A binder at this site had to satisfy three kinds of chemistry at once: strands bearing aromatic and aliphatic side chains, helices studded with arginines, and a tail rich in acids. The target was a helix-turn-helix type 11 domain-containing protein from Nitrososphaerota, possibly just one domain of it, and the binder was an antibody Fv. Every structure and binding effect described here came from prediction, not laboratory measurement.

Target sequence: MVYVWIFRRFPEGNIDPRQLRILLFLKNNGPHTSGEIARTLGYSAKYTRRALQFLRRIGAVDVYLKPRRGLEDFE

Starting design: VH: QVQLVQSGAEVKKPGASVKVSCKASGYTFTSYVISWVRQAPGQGLEWMGWIVPKDGETSYNQKLQGRVTMTTDTSTSTAYMELRSLRSDDTAVYYCARESPRPINLFEYWGQGTLVTVSS VL: DIVMTQSPDSLAVSLGERATINCKSSQSLLNEEVNENLVTWYQQKPGQPPKLLIYWASTRESGVPDRFSGSGSGTDFTLTISSLQAEDVAVYYCQSTLRTPWTFGQGTKLEIK

Here is the predicted structure of the unmutated complex.
């Protein structure tokens, strides 16, 4: 089982440029794990998790727990 | 509507095996994890394991000592749980439950339960 | 394995009064990936499967009345029924979903006083 983050919407107002890069990555590339995002964008794992958690709180992203194989949307 | 319909009650002797079925309807069977949970009479709930119908990946509760096997038949949208080397303390109601991936690992939909009685 | 311990084992509460059920885990249930406490609450009536009430410690499942609320963090969690109704008579279970095996508390039987 792995956590997979997805794009939902752009938030109203400005966000940190690194947060925007994470958001744009998910919009353009579809669902990814925080580790994949961190490696691709060159961010720390800790920063990437905190950024994603913030983006989820403001409604910009969402998260699923899914089997490691079959990364398809469950709904 | 999502439904999980289980096979009927069974009476077994110690040392036998039981295979409980869980037929799913109202959703895409291969998109959701199926868990099995049992409940001894007057006791609490015990998670037995889960199976991913899409690829057959499983995870079992180690307390069952390798006596459990979970399978699926995607052509009939049916999950199966087989418990081997039955003991009297395996007497319980056995439930299948569909796990939600969003939010995480919620047992939103449950089968009606299957009573398995193990007696000498 | 994560051990979930509920208290009390049984509870009698008058109609319209507050019921409080506690659940303590043997280790923190905080998941750092999502920053949520992975504890779930279920209600079970006789002859029925469990019904999902609360997930991630405090989020109410759709269709669950507002009188049910969850709170807590780390290792200490609480289910509260703010004004007990007759239909709330049941056994309540907490569950850890931090990692497998998913483990349940022993249950708390709630009755009308």
């Amino acid at each position: 089982m792995v956590y997979v983050w997805i794009f939902r919407r752009f938030p109203e107002g400005n966000i940190d440029p690194r947060q925007l890069r994470i958001l744009l990555f998910l919009k353009n590339n579809g669902p990814h794990t925080s580790g994949e995002i961190a490696r691709t964008l060159g961010y720390s794992a800790k920063y990437t998790r905190r950024a994603l958690q913030f983006l989820r709180r403001i409604g910009a992203v969402d998260v699923y727990l899914k089997p490691r194989r079959g990364l398809e949307d469950f709904e | 509507q999502v439904q999980l319909v289980q096979s009927g009650a069974e009476v077994k002797k110690p040392g036998a095996s039981v295979k409980v079925s869980c037929k799913a309807s109202g959703y895409t069977f291969t998109s959701y994890v199926i868990s099995w949970v049992r409940q001894a009479p007057g006791q609490g709930l015990e998670w037995m394991g889960w199976i991913v119908p899409k690829d057959g990946e499983t995870s079992y509760n180690q307390k069952l000592q390798g006596r459990v096997t979970m399978t699926t038949d995607t052509s009939t949208s049916t999950a199966y749980m087989e418990l081997r080397s039955l003991r009297s303390d395996d007497t319980a109601v056995y439930y299948c439950a569909r796990e939600s991936p969003r939010p995480i690992n919620l047992f939103e939909y449950w089968g009606q339960g299957t009573l398995v009685t193990v007696s000498s | 394995d994560i051990v979930m311990t509920q208290s009390p084992d049984s509870l009698a509460v008058s109609l319209g009064e507050r019921a409080t059920i506690n659940c303590k885990s043997s280790q923190s249930l905080l998941n750092e990936e999502v920053n949520e406490n992975l504890v779930t609450w279920y209600q079970q009536k006789p002859g029925q499967p469990p019904k999902l009430l609360i997930y991630w410690a405090s989020t109410r499942e759709s269709g669950v009345p507002d009188r049910f609320s969850g709170s807590g963090s780390g290792t200490d969690f609480t289910l509260t029924i703010s004004s007990l109704q007759a239909e709330d008579v049941a056994v309540y279970y907490c569950q850890s979903t931090l990692r497998t095996p998913w483990t349940f508390g022993q249950g708390t039987k709630l009755e009308i006083k």

Numbering runs sequentially along each chain. Binder residues are marked HC (heavy chain) or LC (light chain), and unmarked residues belong to the target. Initially, CDR-H3 lay against Tyr64 and Leu65, CDR-H2 met the loop beyond them, and CDR-L1 reached Tyr3, Trp5 and the helices. Each trial modified the running best, beginning with this design.

Following HC S31L in trial 1, the binder was predicted to bind about as tightly as the running best. In CDR-H1, the serine had only grazed Phe74, whereas the leucine rested against Asp73 and Glu75. Acidic neighbors probably offered a hydrocarbon little reward, and the substitution was not kept.

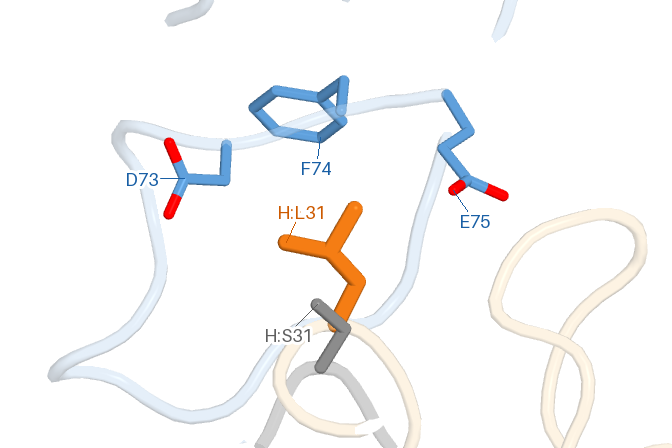
HC S31L beside Asp73, Phe74 and Glu75, with the old side chain gray, the new one orange and target residues blue. Dashes in these pictures mark polar contacts in a single prediction; the description keeps to bonds found in a majority of the models.

As far as predicted binding went, HC R102F in trial 2 was detrimental. The CDR-H3 arginine had both leaned on Tyr64 and hydrogen-bonded to it. Phenylalanine touched Asp62, Val63 and Tyr64 but could not make that bond, and the backbone hydrogen bond from HC Pro101 to Leu65 also vanished. Extra nonpolar contact apparently could not replace a long, polar side chain.

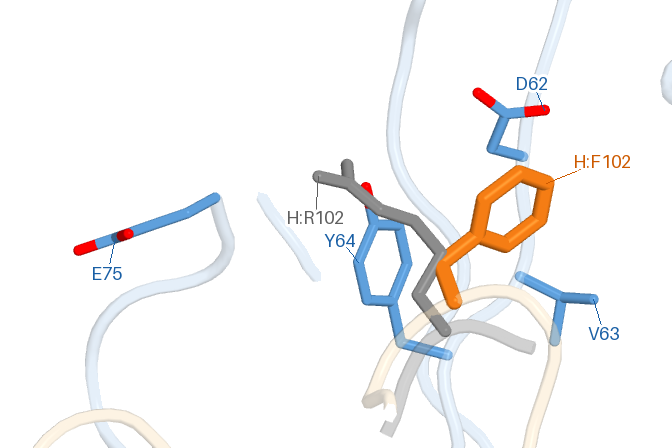
HC R102F with Asp62, Val63, Tyr64 and Glu75.

Trial 3 combined HC K54S, R102K and I104L, which left the modelled association about level with the running best. HC Ser54 exchanged a salt bridge with Glu72 for a hydrogen bond to the Gly70 backbone. HC Lys102 stayed on Tyr64 and paired with Asp62, though close to the like charge of Arg8. HC Leu104 kept Leu65 while trading Tyr3 for Met1 and Lys66. Gains and losses may have cancelled, and the starting design remained in place.

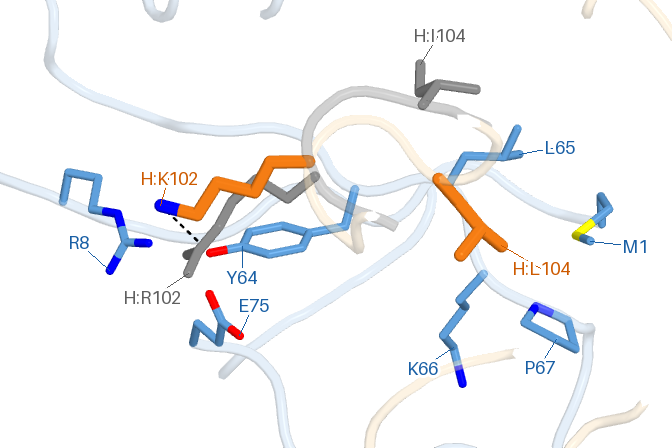
HC R102K and I104L with Met1, Arg8, Tyr64, Leu65, Lys66, Pro67 and Glu75.

Trial 4 set HC D55S and P101Y against the running best, and the predicted advantage went to the variant. HC residue 55, in CDR-H2, barely reached the target in either form. HC Pro101 had touched Phe74 and made a backbone bond with Leu65; the tyrosine lacked that bond but spread across Tyr64, Leu65 and Phe74. A broad ring plausibly suited this hydrophobic cluster, although neither substitution was tested alone. Both were carried forward.

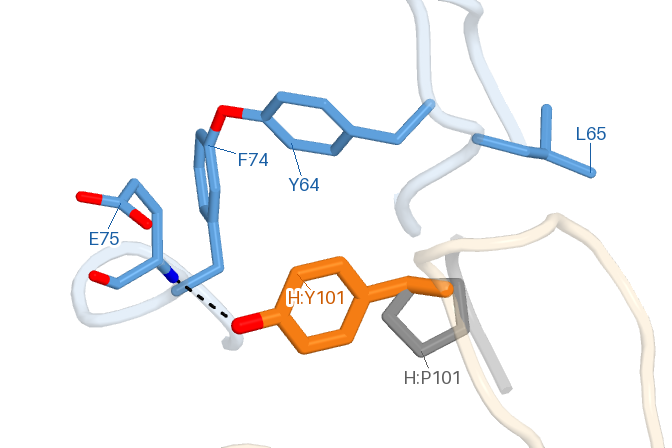
HC P101Y with Tyr64, Leu65, Phe74 and Glu75.

After HC S55D, HC R102F and LC N31S in trial 5, the binder was expected to bind far less tightly. No reliable complex emerged, so the new contacts were unknown. HC Arg102 had been forming salt bridges with Asp62 and Glu75, which phenylalanine could not do, and LC Asn31 had hydrogen-bonded to Tyr3. The phenylalanine was suspect after trial 2, but blame could not be apportioned.

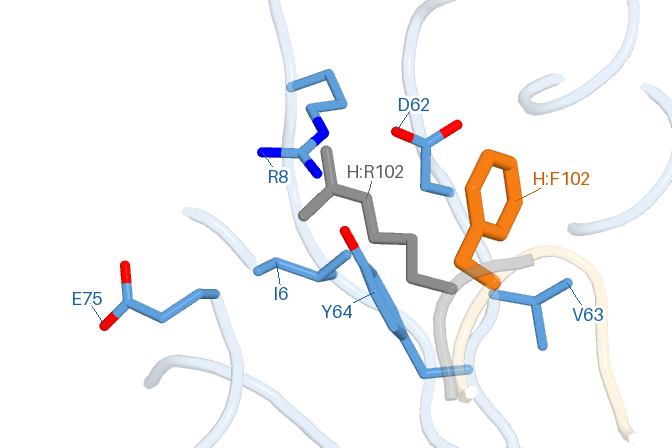
HC R102F with Ile6, Arg8, Asp62, Val63, Tyr64 and Glu75.

For computed binding, the combination of HC S55G, LC E32S and LC N35Y in trial 6 was severely detrimental. Both CDR-L1 residues had met Gln53, LC Glu32 through a backbone hydrogen bond and LC Asn35 through packing. The variant could not be placed with confidence. Losing an acid near a basic helix, or crowding that helix with tyrosine, were possible causes.

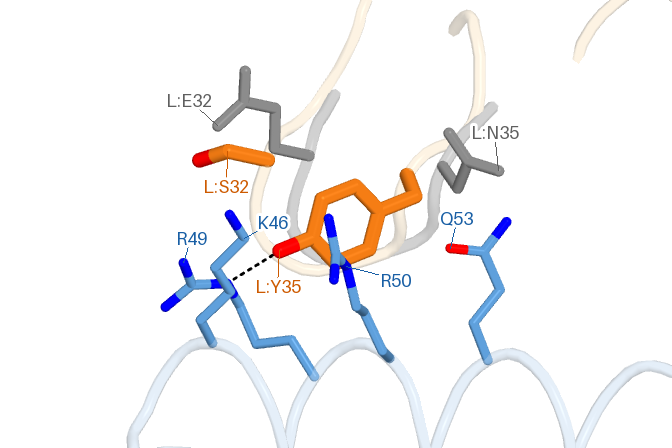
LC N35Y and E32S with Lys46, Arg49, Arg50 and Gln53.

Relative to the running best, HC T30I and Y101R in trial 7 weakened the predicted association. HC residue 30 stayed at the fringe, brushing Gly70 and Leu71. HC Arg101 retained Tyr64 and Phe74, exchanged Leu65 for Leu71 and hydrogen-bonded to the Asp73 backbone, while HC Lys54 gained a salt bridge with Glu72. The added polar contacts seemingly did not make up for the ring, though the isoleucine may have contributed.

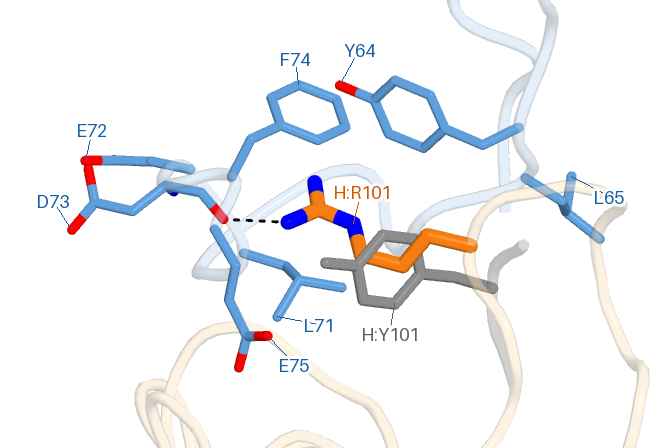
HC Y101R with Tyr64, Leu65, Leu71, Glu72, Asp73, Phe74 and Glu75.

Trial 8 compared HC R102K and N105E with the running best, which held a large predicted advantage. The variant had no dependable binding geometry. Lysine preserved the charge that had paired with Asp62 and Glu75, and had been tolerated in different company in trial 3. That cast some suspicion on the new acid, which replaced an asparagine just touching hydrophobic Leu65, but did not isolate it.

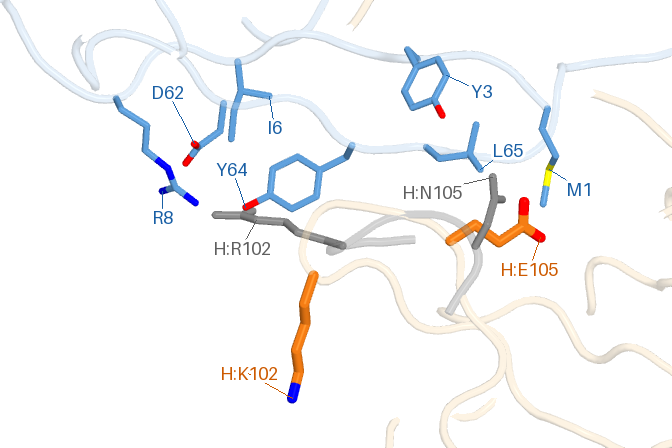
HC R102K and N105E with Met1, Tyr3, Ile6, Arg8, Asp62, Tyr64 and Leu65.

With LC V34L in trial 9, the binder was predicted to bind much less tightly. The CDR-L1 valine had nestled among Tyr3, Trp5 and Val63, and with leucine no credible complex was found. Leucine is just as hydrophobic but longer and branched farther out, so the likely problem was shape in a snug space.

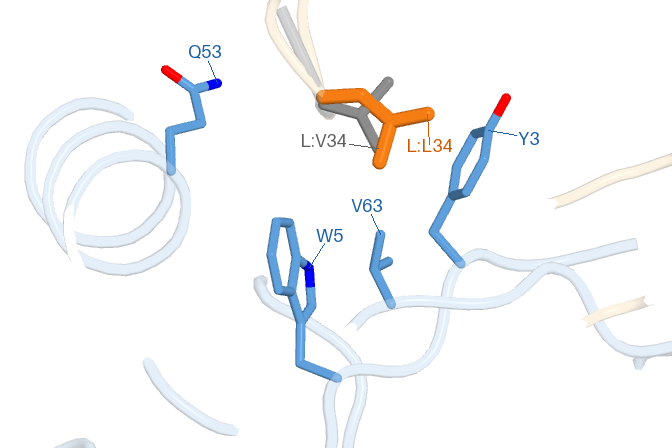
LC V34L with Tyr3, Trp5, Gln53 and Val63.

In terms of modelled binding, HC Y101L in trial 10 was strongly detrimental. The tyrosine had covered Tyr64, Leu65 and Phe74, while the leucine variant could not be positioned reliably. Hydrophobicity alone was apparently insufficient. Together with the proline and arginine variants, this suggested a preference for a large, flat ring.

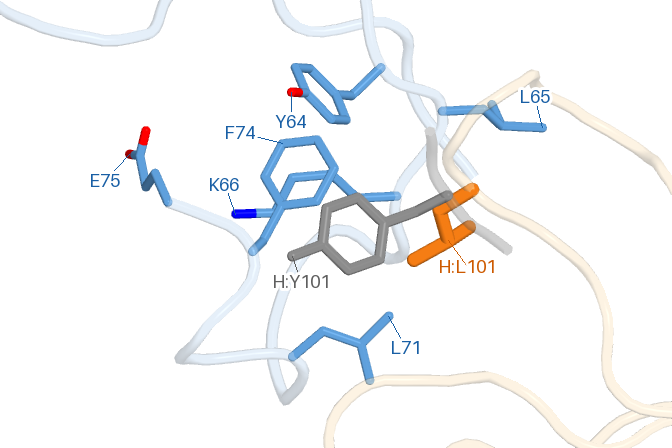
HC Y101L with Tyr64, Leu65, Lys66, Leu71, Phe74 and Glu75.

Compared with the running best, LC N35G in trial 11 strengthened the predicted association. The asparagine had pressed against Gln53, which the glycine hardly touched, so contacts did not explain the gain. Glycine may have relieved crowding or allowed a more comfortable turn in CDR-L1, consistent with the poor showing of the tyrosine-containing variant. It joined the running best.

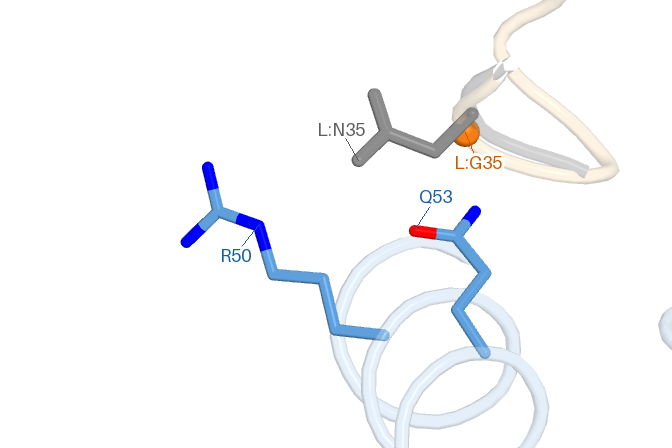
LC N35G with Arg50 and Gln53.

Trial 12 matched HC V33P, HC V52I and LC L38F against the running best, and the prediction favored the running best by a wide margin. Both valines had rested on Pro67, and HC Val52 also on Gly70 and Leu71. HC Pro33 made no lasting contact, HC Ile52 only skimmed Met1, and HC Trp50 lost its packing on Met1. LC residue 38 remained marginal to Tyr3. The loosened grip on the Pro67 loop probably mattered, whichever substitution caused it.

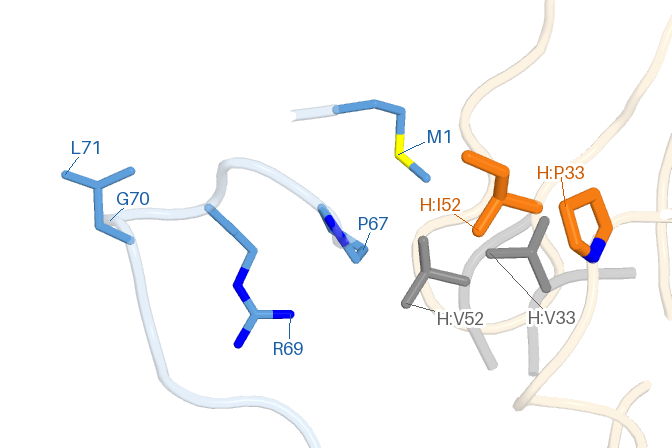
HC V52I and V33P with Met1, Pro67, Arg69, Gly70 and Leu71.

Following HC R102E, LC N31F and LC E33D in trial 13, the binder was expected to bind far more weakly. It adopted a different pose, with HC Glu102 paired to Arg9, LC Phe31 on Pro31 and LC Asp33 on Val4. The old contacts with Tyr64 and Tyr3 were gone from these positions, along with the hydrogen bonds from LC Glu33 to Trp5, Ser34 and Gln53. A shorter acid might not span that network, and the charge reversal near Asp62 may also have hurt.

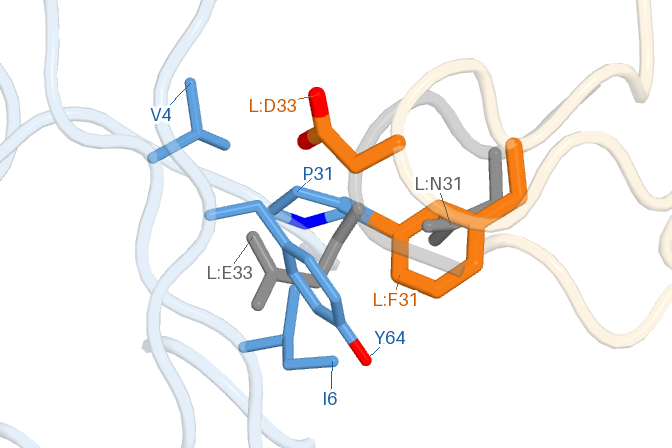
LC E33D and N31F with Val4, Ile6, Pro31 and Tyr64, the old binder laid onto the new pose.

As far as computed binding went, HC P103M in trial 14 was beneficial. The proline had made no consistent contact, but methionine lay against Tyr64 and Leu65. The pose shifted: HC Arg102 gained a backbone hydrogen bond with Leu65, and HC Tyr101 left Leu65 to pack and hydrogen-bond with Tyr64, while HC Val52 lost Gly70 and Leu71. Replacing proline probably helped both by adding nonpolar reach and by freeing the CDR-H3 backbone. The methionine was retained.

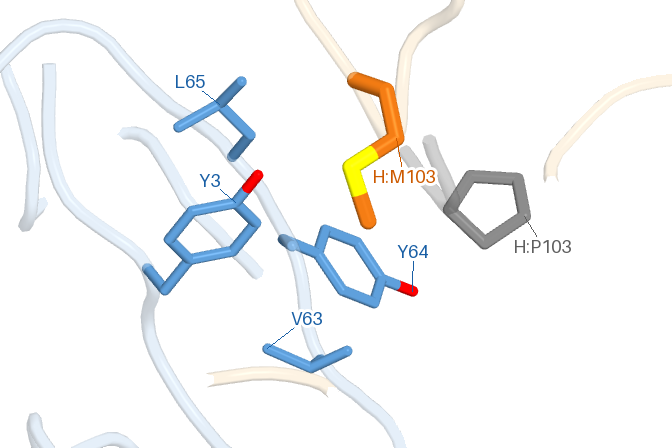
HC P103M with Tyr3, Val63, Tyr64 and Leu65, the old binder laid onto the new pose.

Relative to the running best, HC R102F and LC E61A in trial 15 greatly weakened the modelled association. LC residue 61, in CDR-L2, made no persistent contact in either form. HC Phe102 still touched Tyr64 but lost the Asp62 salt bridge and the Leu65 backbone bond, and HC Tyr101 came away from Tyr64. As in trial 2, removing the arginine seemed to unsettle its neighbor too.

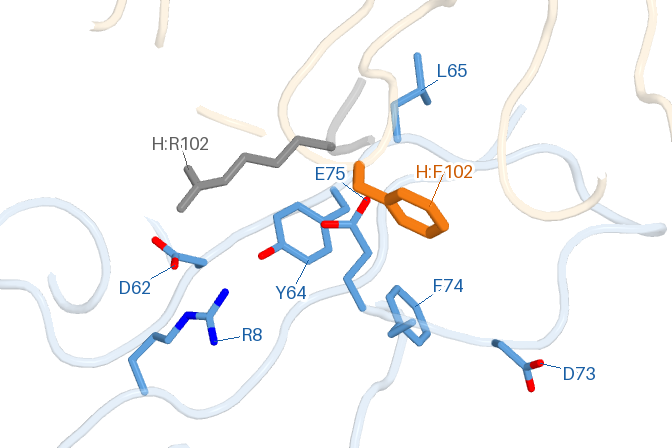
HC R102F with Arg8, Asp62, Tyr64, Leu65, Asp73, Phe74 and Glu75.

Trial 16 weighed HC Y32H, HC S100P and LC N31S against the running best, and the variant had the predicted advantage. HC His32 barely reached Leu71, HC Pro100 stayed out of contact, and LC Ser31 gave up the asparagine's hydrogen bond and packing with Tyr3. HC Val52 regained Gly70, but HC Tyr101 lost its hydrogen bond to Tyr64. These contacts did not account for the improvement, although proline might have steadied CDR-H3. All three were carried forward.

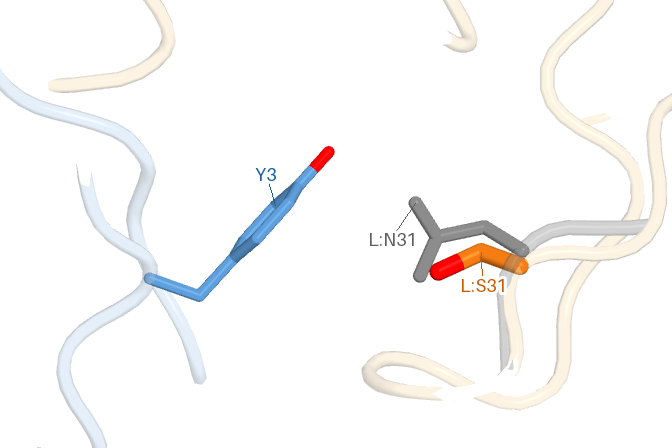
LC N31S with Tyr3.

After HC S55R, LC E33Y and LC V34R in trial 17, the binder was predicted to bind much less tightly. It settled in another orientation, with HC Arg55 hydrogen-bonded to Asn14 and resting on Leu20. LC Tyr33 and LC Arg34 made only glancing contacts, replacing the glutamate's hydrogen bonds and the valine's fit against Tyr3 and Val63. Two bulky residues probably overwhelmed this part of CDR-L1, though their effects were not separated.

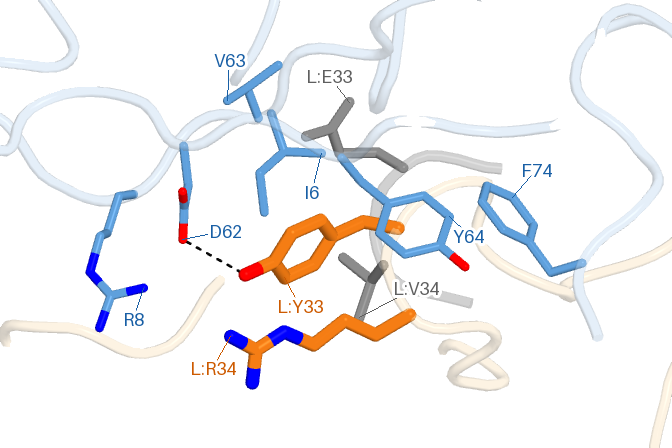
LC E33Y and V34R with Ile6, Arg8, Asp62, Val63, Tyr64 and Phe74, the old binder laid onto the new pose.

The best design overall came from trial 16 and carried HC Y32H, D55S, S100P, P101Y and P103M with LC N31S and N35G. Its interface was modelled with confidence, and its predicted binding was far better than that of the starting design.

Final design: VH: QVQLVQSGAEVKKPGASVKVSCKASGYTFTSHVISWVRQAPGQGLEWMGWIVPKSGETSYNQKLQGRVTMTTDTSTSTAYMELRSLRSDDTAVYYCAREPYRMINLFEYWGQGTLVTVSS VL: DIVMTQSPDSLAVSLGERATINCKSSQSLLSEEVGENLVTWYQQKPGQPPKLLIYWASTRESGVPDRFSGSGSGTDFTLTISSLQAEDVAVYYCQSTLRTPWTFGQGTKLEIK

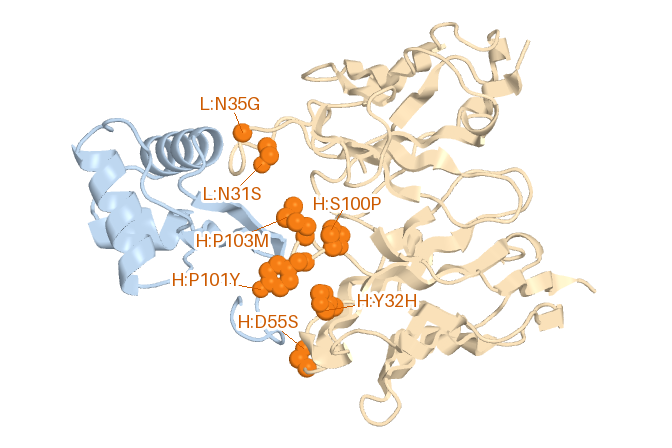
The final complex, with the target pale blue, the binder pale orange and side chains that differ from the start as orange spheres.

The predictions favored a CDR-H3 that covered Tyr64, Leu65 and Phe74, with an aromatic ring at HC 101, a long cation at HC 102 and a flexible hydrophobic side chain at HC 103. In the final model, HC Arg102 and HC Ile104 both made backbone hydrogen bonds with Leu65, and the arginine also bonded to the backbone of Glu72 and Asp73. HC Val33, HC Trp50 and HC Val52 held Pro67, while HC Lys54 paired with Glu72.

On the light chain, the models favored a glutamate at LC 33 to reach Trp5 and Ser34, a compact valine at LC 34 against Tyr3 and Val63, and a glycine at LC 35, whose backbone ultimately bonded to Arg57. LC Glu36 and LC Trp56, never varied, engaged Arg56. The clearest things to avoid, each tested alone, were leucine at HC 101 or LC 34 and phenylalanine at HC 102. Combinations that disturbed LC Glu33 or the valines on Pro67 also fared poorly in prediction.